The target was pyrrolidone-carboxylate peptidase.

Target sequence: MRVVLTGFEPFGGDGTNPSWDAVRLVAEQYAAAGSPGGYELVVAELPCEFGRSLDVLRELVGTHAPDVVVCVGQAGGRTGVTPERVAVNLDDARIPDNAGDQPIDVPVVEGGPTAYFGTLPVKACVEALHEADIPASVSHTAGTFVCNHVFYGLMHLAATEFPQLRGGFVHVPYAPGQGHEDAPSLPVETTARALSLIIHTTVTRTTDLHTTAGALH

Starting minibinder sequence: GEIELTEEEEEEIRGLIRILVKAGMIGPKQLEEMKEEYKKVEEEAGEDPDDLFSAATLKAMVEAAEYELQ

Predicted starting complex, target first:
């Protein structure tokens, strides 16, 4: 079982991105604990750029052949960790990306389906987060910026090239001290714990499906 | 057990579908494809809460698209 976990580089004038900070912390804690949970963990930082973000993601998926991909991004203003339900085939950027591109009303994949559901067990993930006293909910609004672009592209890769790959996107709040003091925030350590629980929940349910399909209720 | 979306979740879905219709990503052809996908998801859903929730989400997407395209 191999898991790829990604975060994003800083964007929009910020000096940090809590998605990458949390992902790095998950990797550090995973290594320090002796690689627990019966899976291999690979982490990567994606560029906050339309197109190039998916080129990097495709290379990660091709190189590592993961069973699970969890992409993580920042959603300013949210109070909790929000696994995303649906990716849409639309780039519609309110600001330029880090390369200066700003697509307006352009499909992520020309000719692709209108939408994909993620294949993470989002309800089970939110329940696990609530049991750990972490604020969380399922989101149906991944936006139309680079985060949704990556989410849609991931699910398109799964649908067209990697049929056994399960994947999805998780939005996380600002971190304290990030320069958004008037907005809700979550400590990076709490976000990292949430991501570890999401991975654990996903791996456990994926393993159960492979070993118990058609045999149990 | 039946899975129902909250009012907030339904509003998120309606807003999403409106954006997609306005952008030209959903027309009559896409609506028919969404209906076919809903039928498949509903038929294949067992008792797994995540599968049932996906079916409920897709149903709400179809209903919103029908409204926007009428």

All structures and binding outcomes here were computed, and none was measured.

## Trial 1: positions 12, 20 and 50

The binder edits were E to T at position 12, L to I at position 20 and D to L at position 50. On helix 1, E12 had hydrogen-bonded to target H140, and L20 had touched target V88 and L90. On helix 3, D50 had bonded to the target's V122 and K123 backbone and paired with R205.

The predicted effect was strongly negative, and no reliable binding mode emerged. Lost hydrogen bonds were a plausible cause.

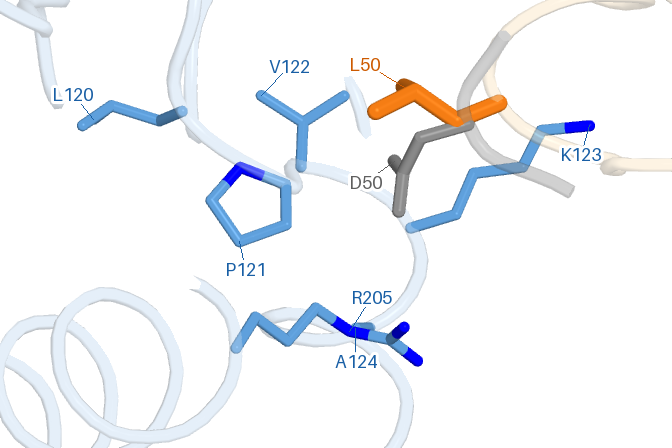
D to L at position 50 near target V122, K123 and R205, with the old side chain gray, the new orange and target residues blue. The close-ups each come from a single predicted structure, whose polar contacts are dashed; the text follows the consensus of the predictions, so the two can differ.

## Trial 2: positions 23 and 53

The starting design received A to M at position 23, beside target L90, and F to Y at position 53, against target R85 and K123.

The result was a poorer predicted binder. M23 added target D105, while Y53 traded R85 for target V122 and V138. Binder S54 lost target F117, which may have contributed.

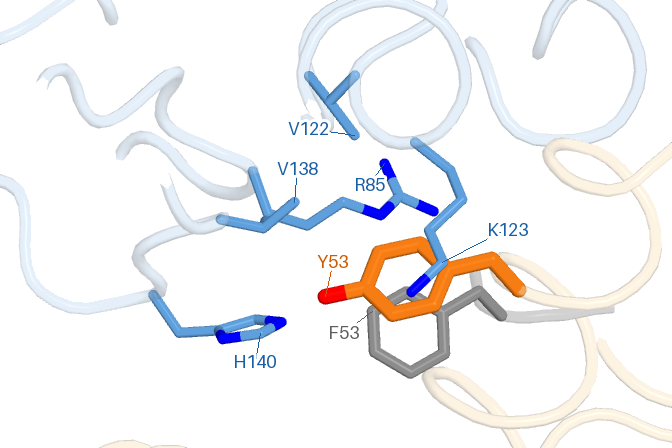
F to Y at position 53 near target R85, K123 and V138.

## Trial 3: positions 54 and 58

Again from the start, helix 3 took S to L at position 54 and L to A at position 58. Both old residues had rested on target F117.

The predicted gain was large, and both edits were carried forward. Both positions kept F117, L54 and binder T57 reached target R85, and binder D50 exchanged its salt bridge for a bond to the target's A124 backbone. Moving hydrophobic bulk by one turn may have seated the helix better, though neither edit was tested alone.

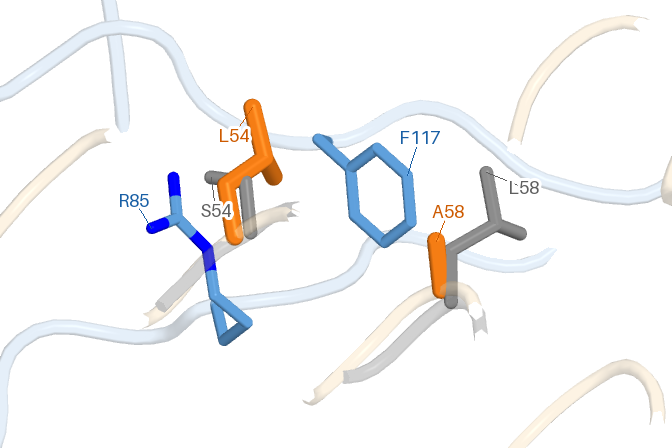
S to L at position 54 and L to A at position 58 near target R85 and F117.

## Trial 4: positions 25, 57 and 67

This trial combined M to V at position 25, T to V at position 57 and Y to K at position 67. Loop residue M25 had touched target L90, V106 and P107, with a backbone hydrogen bond to T114. T57 had met target R85 and F117, while Y67 had no lasting contact.

The calculation strongly disfavored the variant. V57 kept its partners and added target H140, but V25 lost V106, P107 and the bond, suggesting that a short, branched residue fitted this loop poorly.

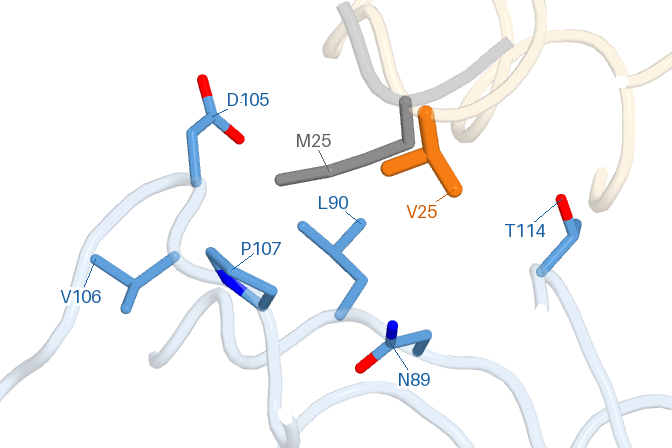
M to V at position 25 near target L90, P107 and T114.

## Trial 5: positions 48 and 50

The edits were D to H at position 48 and D to S at position 50. Loop residue D48 had paired with target R205, and D50 had bonded to the target backbone from V122 to A124.

A large predicted loss followed. Both replacements only grazed the target. A carboxylate can accept hydrogen bonds from several backbone NH groups, which serine probably could not match.

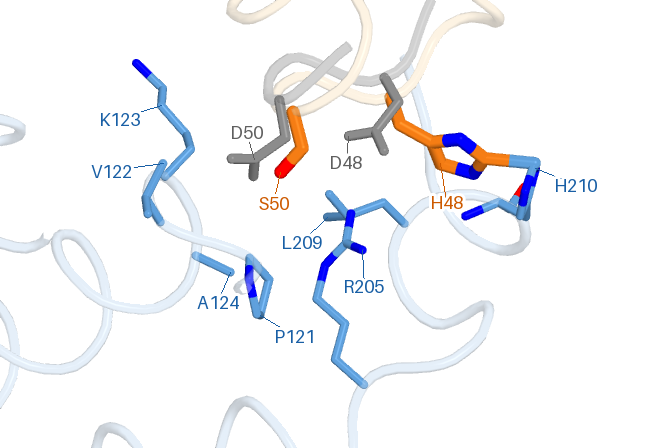
D to H at position 48 and D to S at position 50 near target K123 and R205.

## Trial 6: positions 13, 48 and 50

I to V at position 13, beside target H140, accompanied D to A at position 48 and D to K at position 50. The aspartates had held target R205 and the V122 to A124 backbone, respectively.

These edits were expected to reduce affinity sharply, and the binder could not be placed with confidence. Lysine's positive charge likely conflicted with a site suited to an acid.

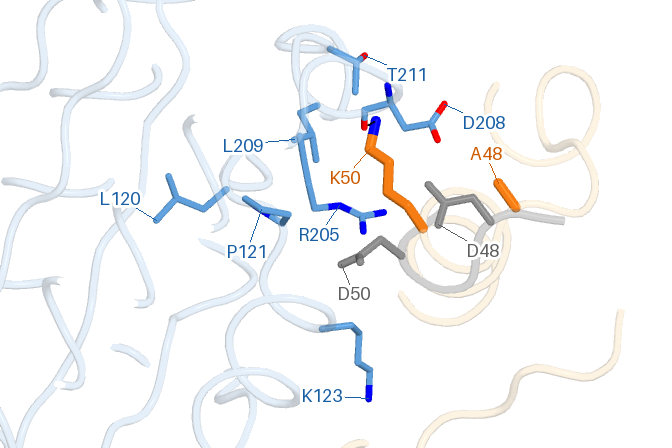
D to A at position 48 and D to K at position 50 near target K123 and R205.

## Trial 7: positions 26, 53 and 54

The edits were I to D at position 26, F to M at position 53 and L to E at position 54. I26 had touched target T114; F53, target R85, V122, K123, V138 and H140; and L54, target R85 and F117.

This was a much poorer predicted binder. D26 only brushed T114, M53 kept just R85, and E54 just F117. Reduced hydrophobic packing was the likely reason.

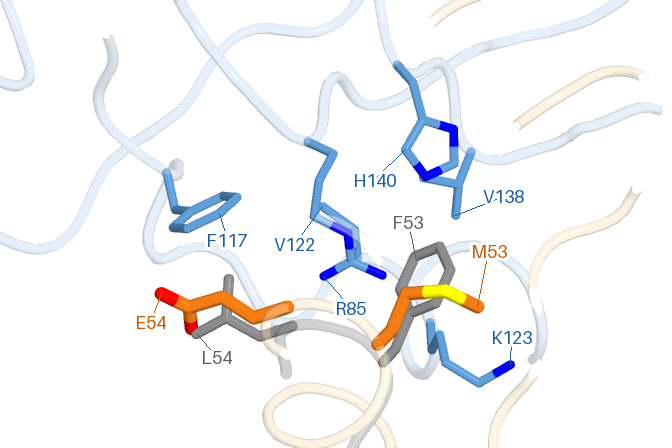
F to M at position 53 and L to E at position 54 near target R85, F117 and V138.

## Trial 8: positions 11, 25 and 49

E to A at position 11 came with M to R at position 25 and P to E at position 49. E11 had no stable contact, M25 had engaged target L90, V106, P107 and T114, and P49 had skimmed target K123.

The calculation favored this set, making it the best design so far. R25 kept the T114 bond and formed a salt bridge with target D105, also bonding to its backbone. A11 made no lasting contact, and E49 lay near the like-charged target E127. The new charge pairing may have helped, but it was not isolated.

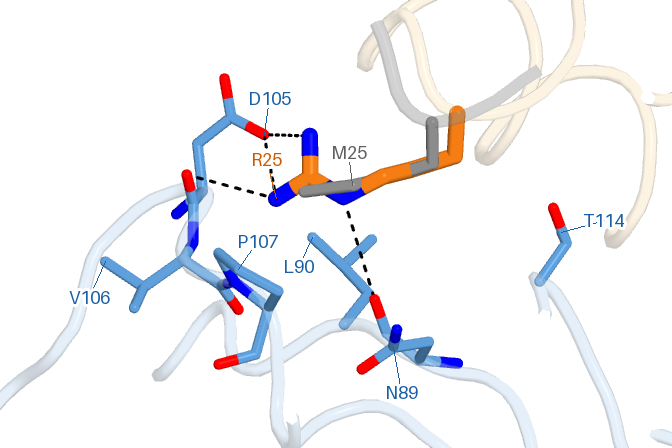
M to R at position 25 near target D105 and T114.

## Trial 9: positions 12, 50 and 53

The edits were E to Q at position 12, D to F at position 50 and F to M at position 53. E12 had bonded to target H140, D50 had held its backbone site and target R205, and F53 had contacted target R85, V122, K123 and V138.

The predicted loss was large. Q12 bonded only to H140's backbone, F50 made none of the aspartate's polar contacts, and M53 lost V122 and V138. Any of these could have contributed.

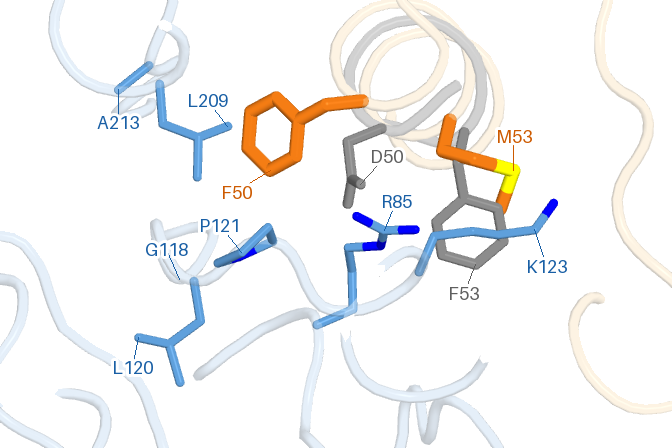
D to F at position 50 and F to M at position 53 near target R85, P121 and L209.

## Trial 10: positions 25, 30 and 50

R to K at position 25 joined Q to H at position 30 and D to F at position 50. R25 had bonded to target D105 and T114, Q30 on helix 2 had grazed T114, and D50 had held target V122 to A124 and R205.

The variant was heavily disfavored by the calculation. K25 lost the salt bridge and T114 bond, and H30 remained peripheral. F50 lay against target T119, L120, P121 and L209, apparently a poor substitute for hydrogen bonding.

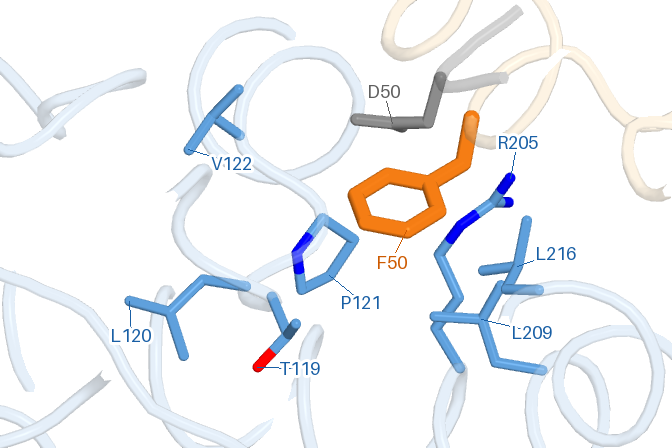
D to F at position 50 near target T119, L120, P121 and L209.

## Trial 11: positions 16, 37 and 48

The edits were L to Y at position 16, E to Q at position 37 and D to P at position 48. L16 had covered target V86 and V88, E37 had brushed target F117, and D48 had paired with target R205.

The predicted effect was negative. Y16 added hydrogen bonds to target A142, G143 and N148, and Q37 to target A215. Losing the position 48 salt bridge and a bond between binder E12 and target H140 may have outweighed them.

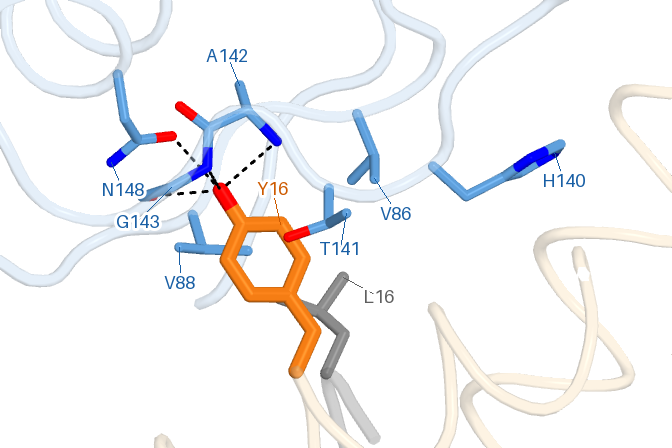
L to Y at position 16 near target V88, A142, G143 and N148.

## Trial 12: positions 16, 19 and 25

This trial made L to E at position 16, I to V at position 19 and R to E at position 25. L16 had sat on target V86 and V88, I19 had lightly touched target L90, and R25 had paired with target D105.

The edits were expected to reduce affinity greatly, and the binding position became uncertain. Acids probably suited neither the hydrophobic valines nor the negative D105.

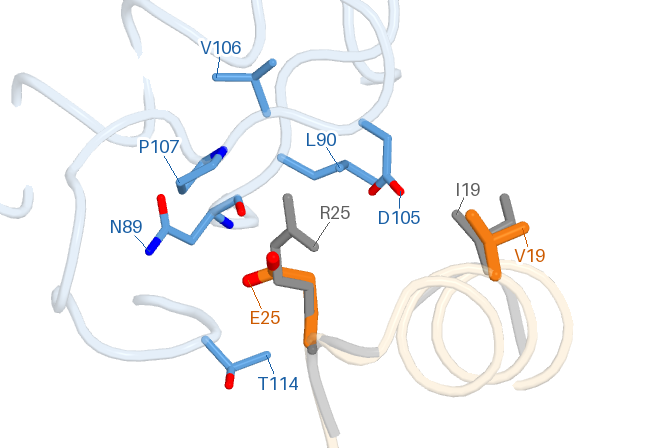
R to E at position 25 and I to V at position 19, overlaid on the earlier pose near target L90 and D105.

## Trial 13: positions 9, 50 and 61

The edits were E to S at position 9, D to Y at position 50 and M to E at position 61. E9 had touched target H140, D50 had occupied its backbone site, and M61 had covered target V86 and F117.

A far poorer predicted binder resulted, without a dependable placement. Removing D50 and putting charge against a hydrophobic patch were both plausible causes.

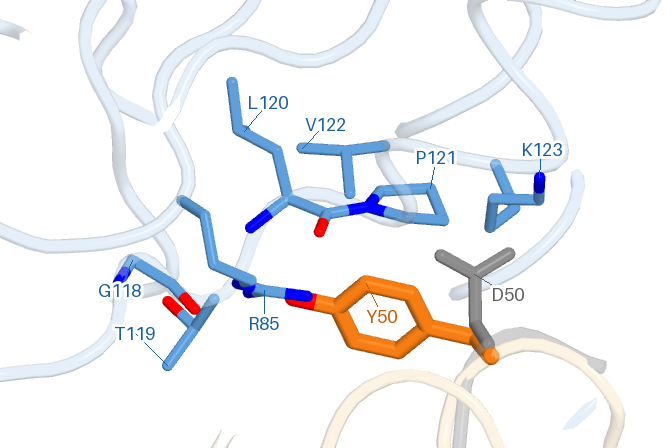
D to Y at position 50, overlaid on the earlier pose near target P121, V122 and K123.

## Trial 14: positions 37, 49 and 58

E to T at position 37 came with E to P at position 49 and A to V at position 58. E37 had grazed target F117, E49 had neighbored target E127, and A58 had rested on F117.

Predicted binding was essentially unchanged, and the edits were not kept. T37 reached target L216, P49 removed the like-charge pairing, and V58 retained F117. Losses elsewhere, including binder L54's contact with target R85, may have offset any benefit.

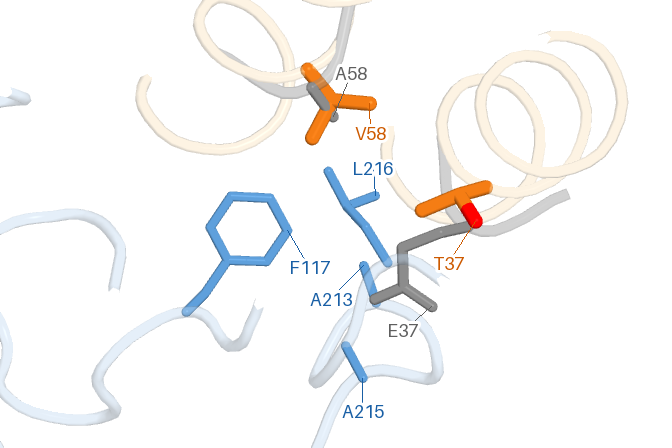
E to T at position 37 and A to V at position 58 near target F117 and L216.

## Trial 15: positions 1, 26 and 55

The edits were G to S at position 1, I to L at position 26 and A to V at position 55. Only I26 had a steady partner, target T114.

The predicted effect was positive, and all three were kept. L26 scarcely met T114, and S1 and V55 made no lasting contact. Binder R25 traded target D105 for L90 and P107, while binder D50 lost its salt bridge. The contacts did not explain the gain.

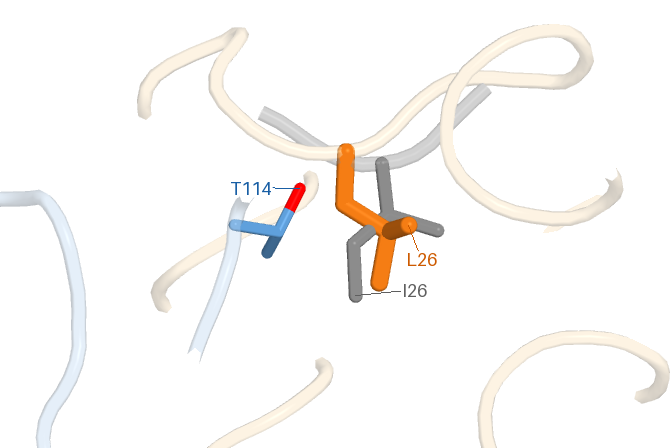
I to L at position 26 near target T114.

## The best design and what the predictions favored

The best design combined trials 3, 8 and 15. It was a far better predicted binder than the start, with a confidently modelled interface.

Final sequence: SEIELTEEEEAEIRGLIRILVKAGRLGPKQLEEMKEEYKKVEEEAGEDEDDLFLVATAKAMVEAAEYELQ

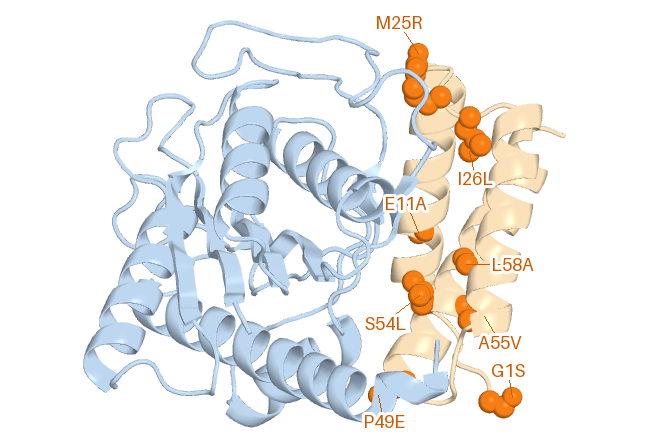
The final complex, with the target pale blue, the binder pale orange and side chains changed from the start as orange spheres.

The predictions most consistently favored aspartate at binder position 50, facing the target backbone from V122 to A124. Every replacement, always alongside other edits, brought a large predicted loss, although its salt bridge appeared dispensable. The favored designs also kept binder D48 beside target R205 and binder E12 bonded to target H140.

Elsewhere they favored hydrophobic binder residues: L16 and L20 on target V88, F53 between target R85 and V138, and L54 and M61 on target F117, with alanine or valine at position 58. Position 25 appeared to suit a long side chain, such as arginine, that preserved its backbone bond to target T114. Variants placing acids at binder positions 16, 25, 26, 54 or 61 were disfavored, and added contacts did not reliably make up for losing established polar ones.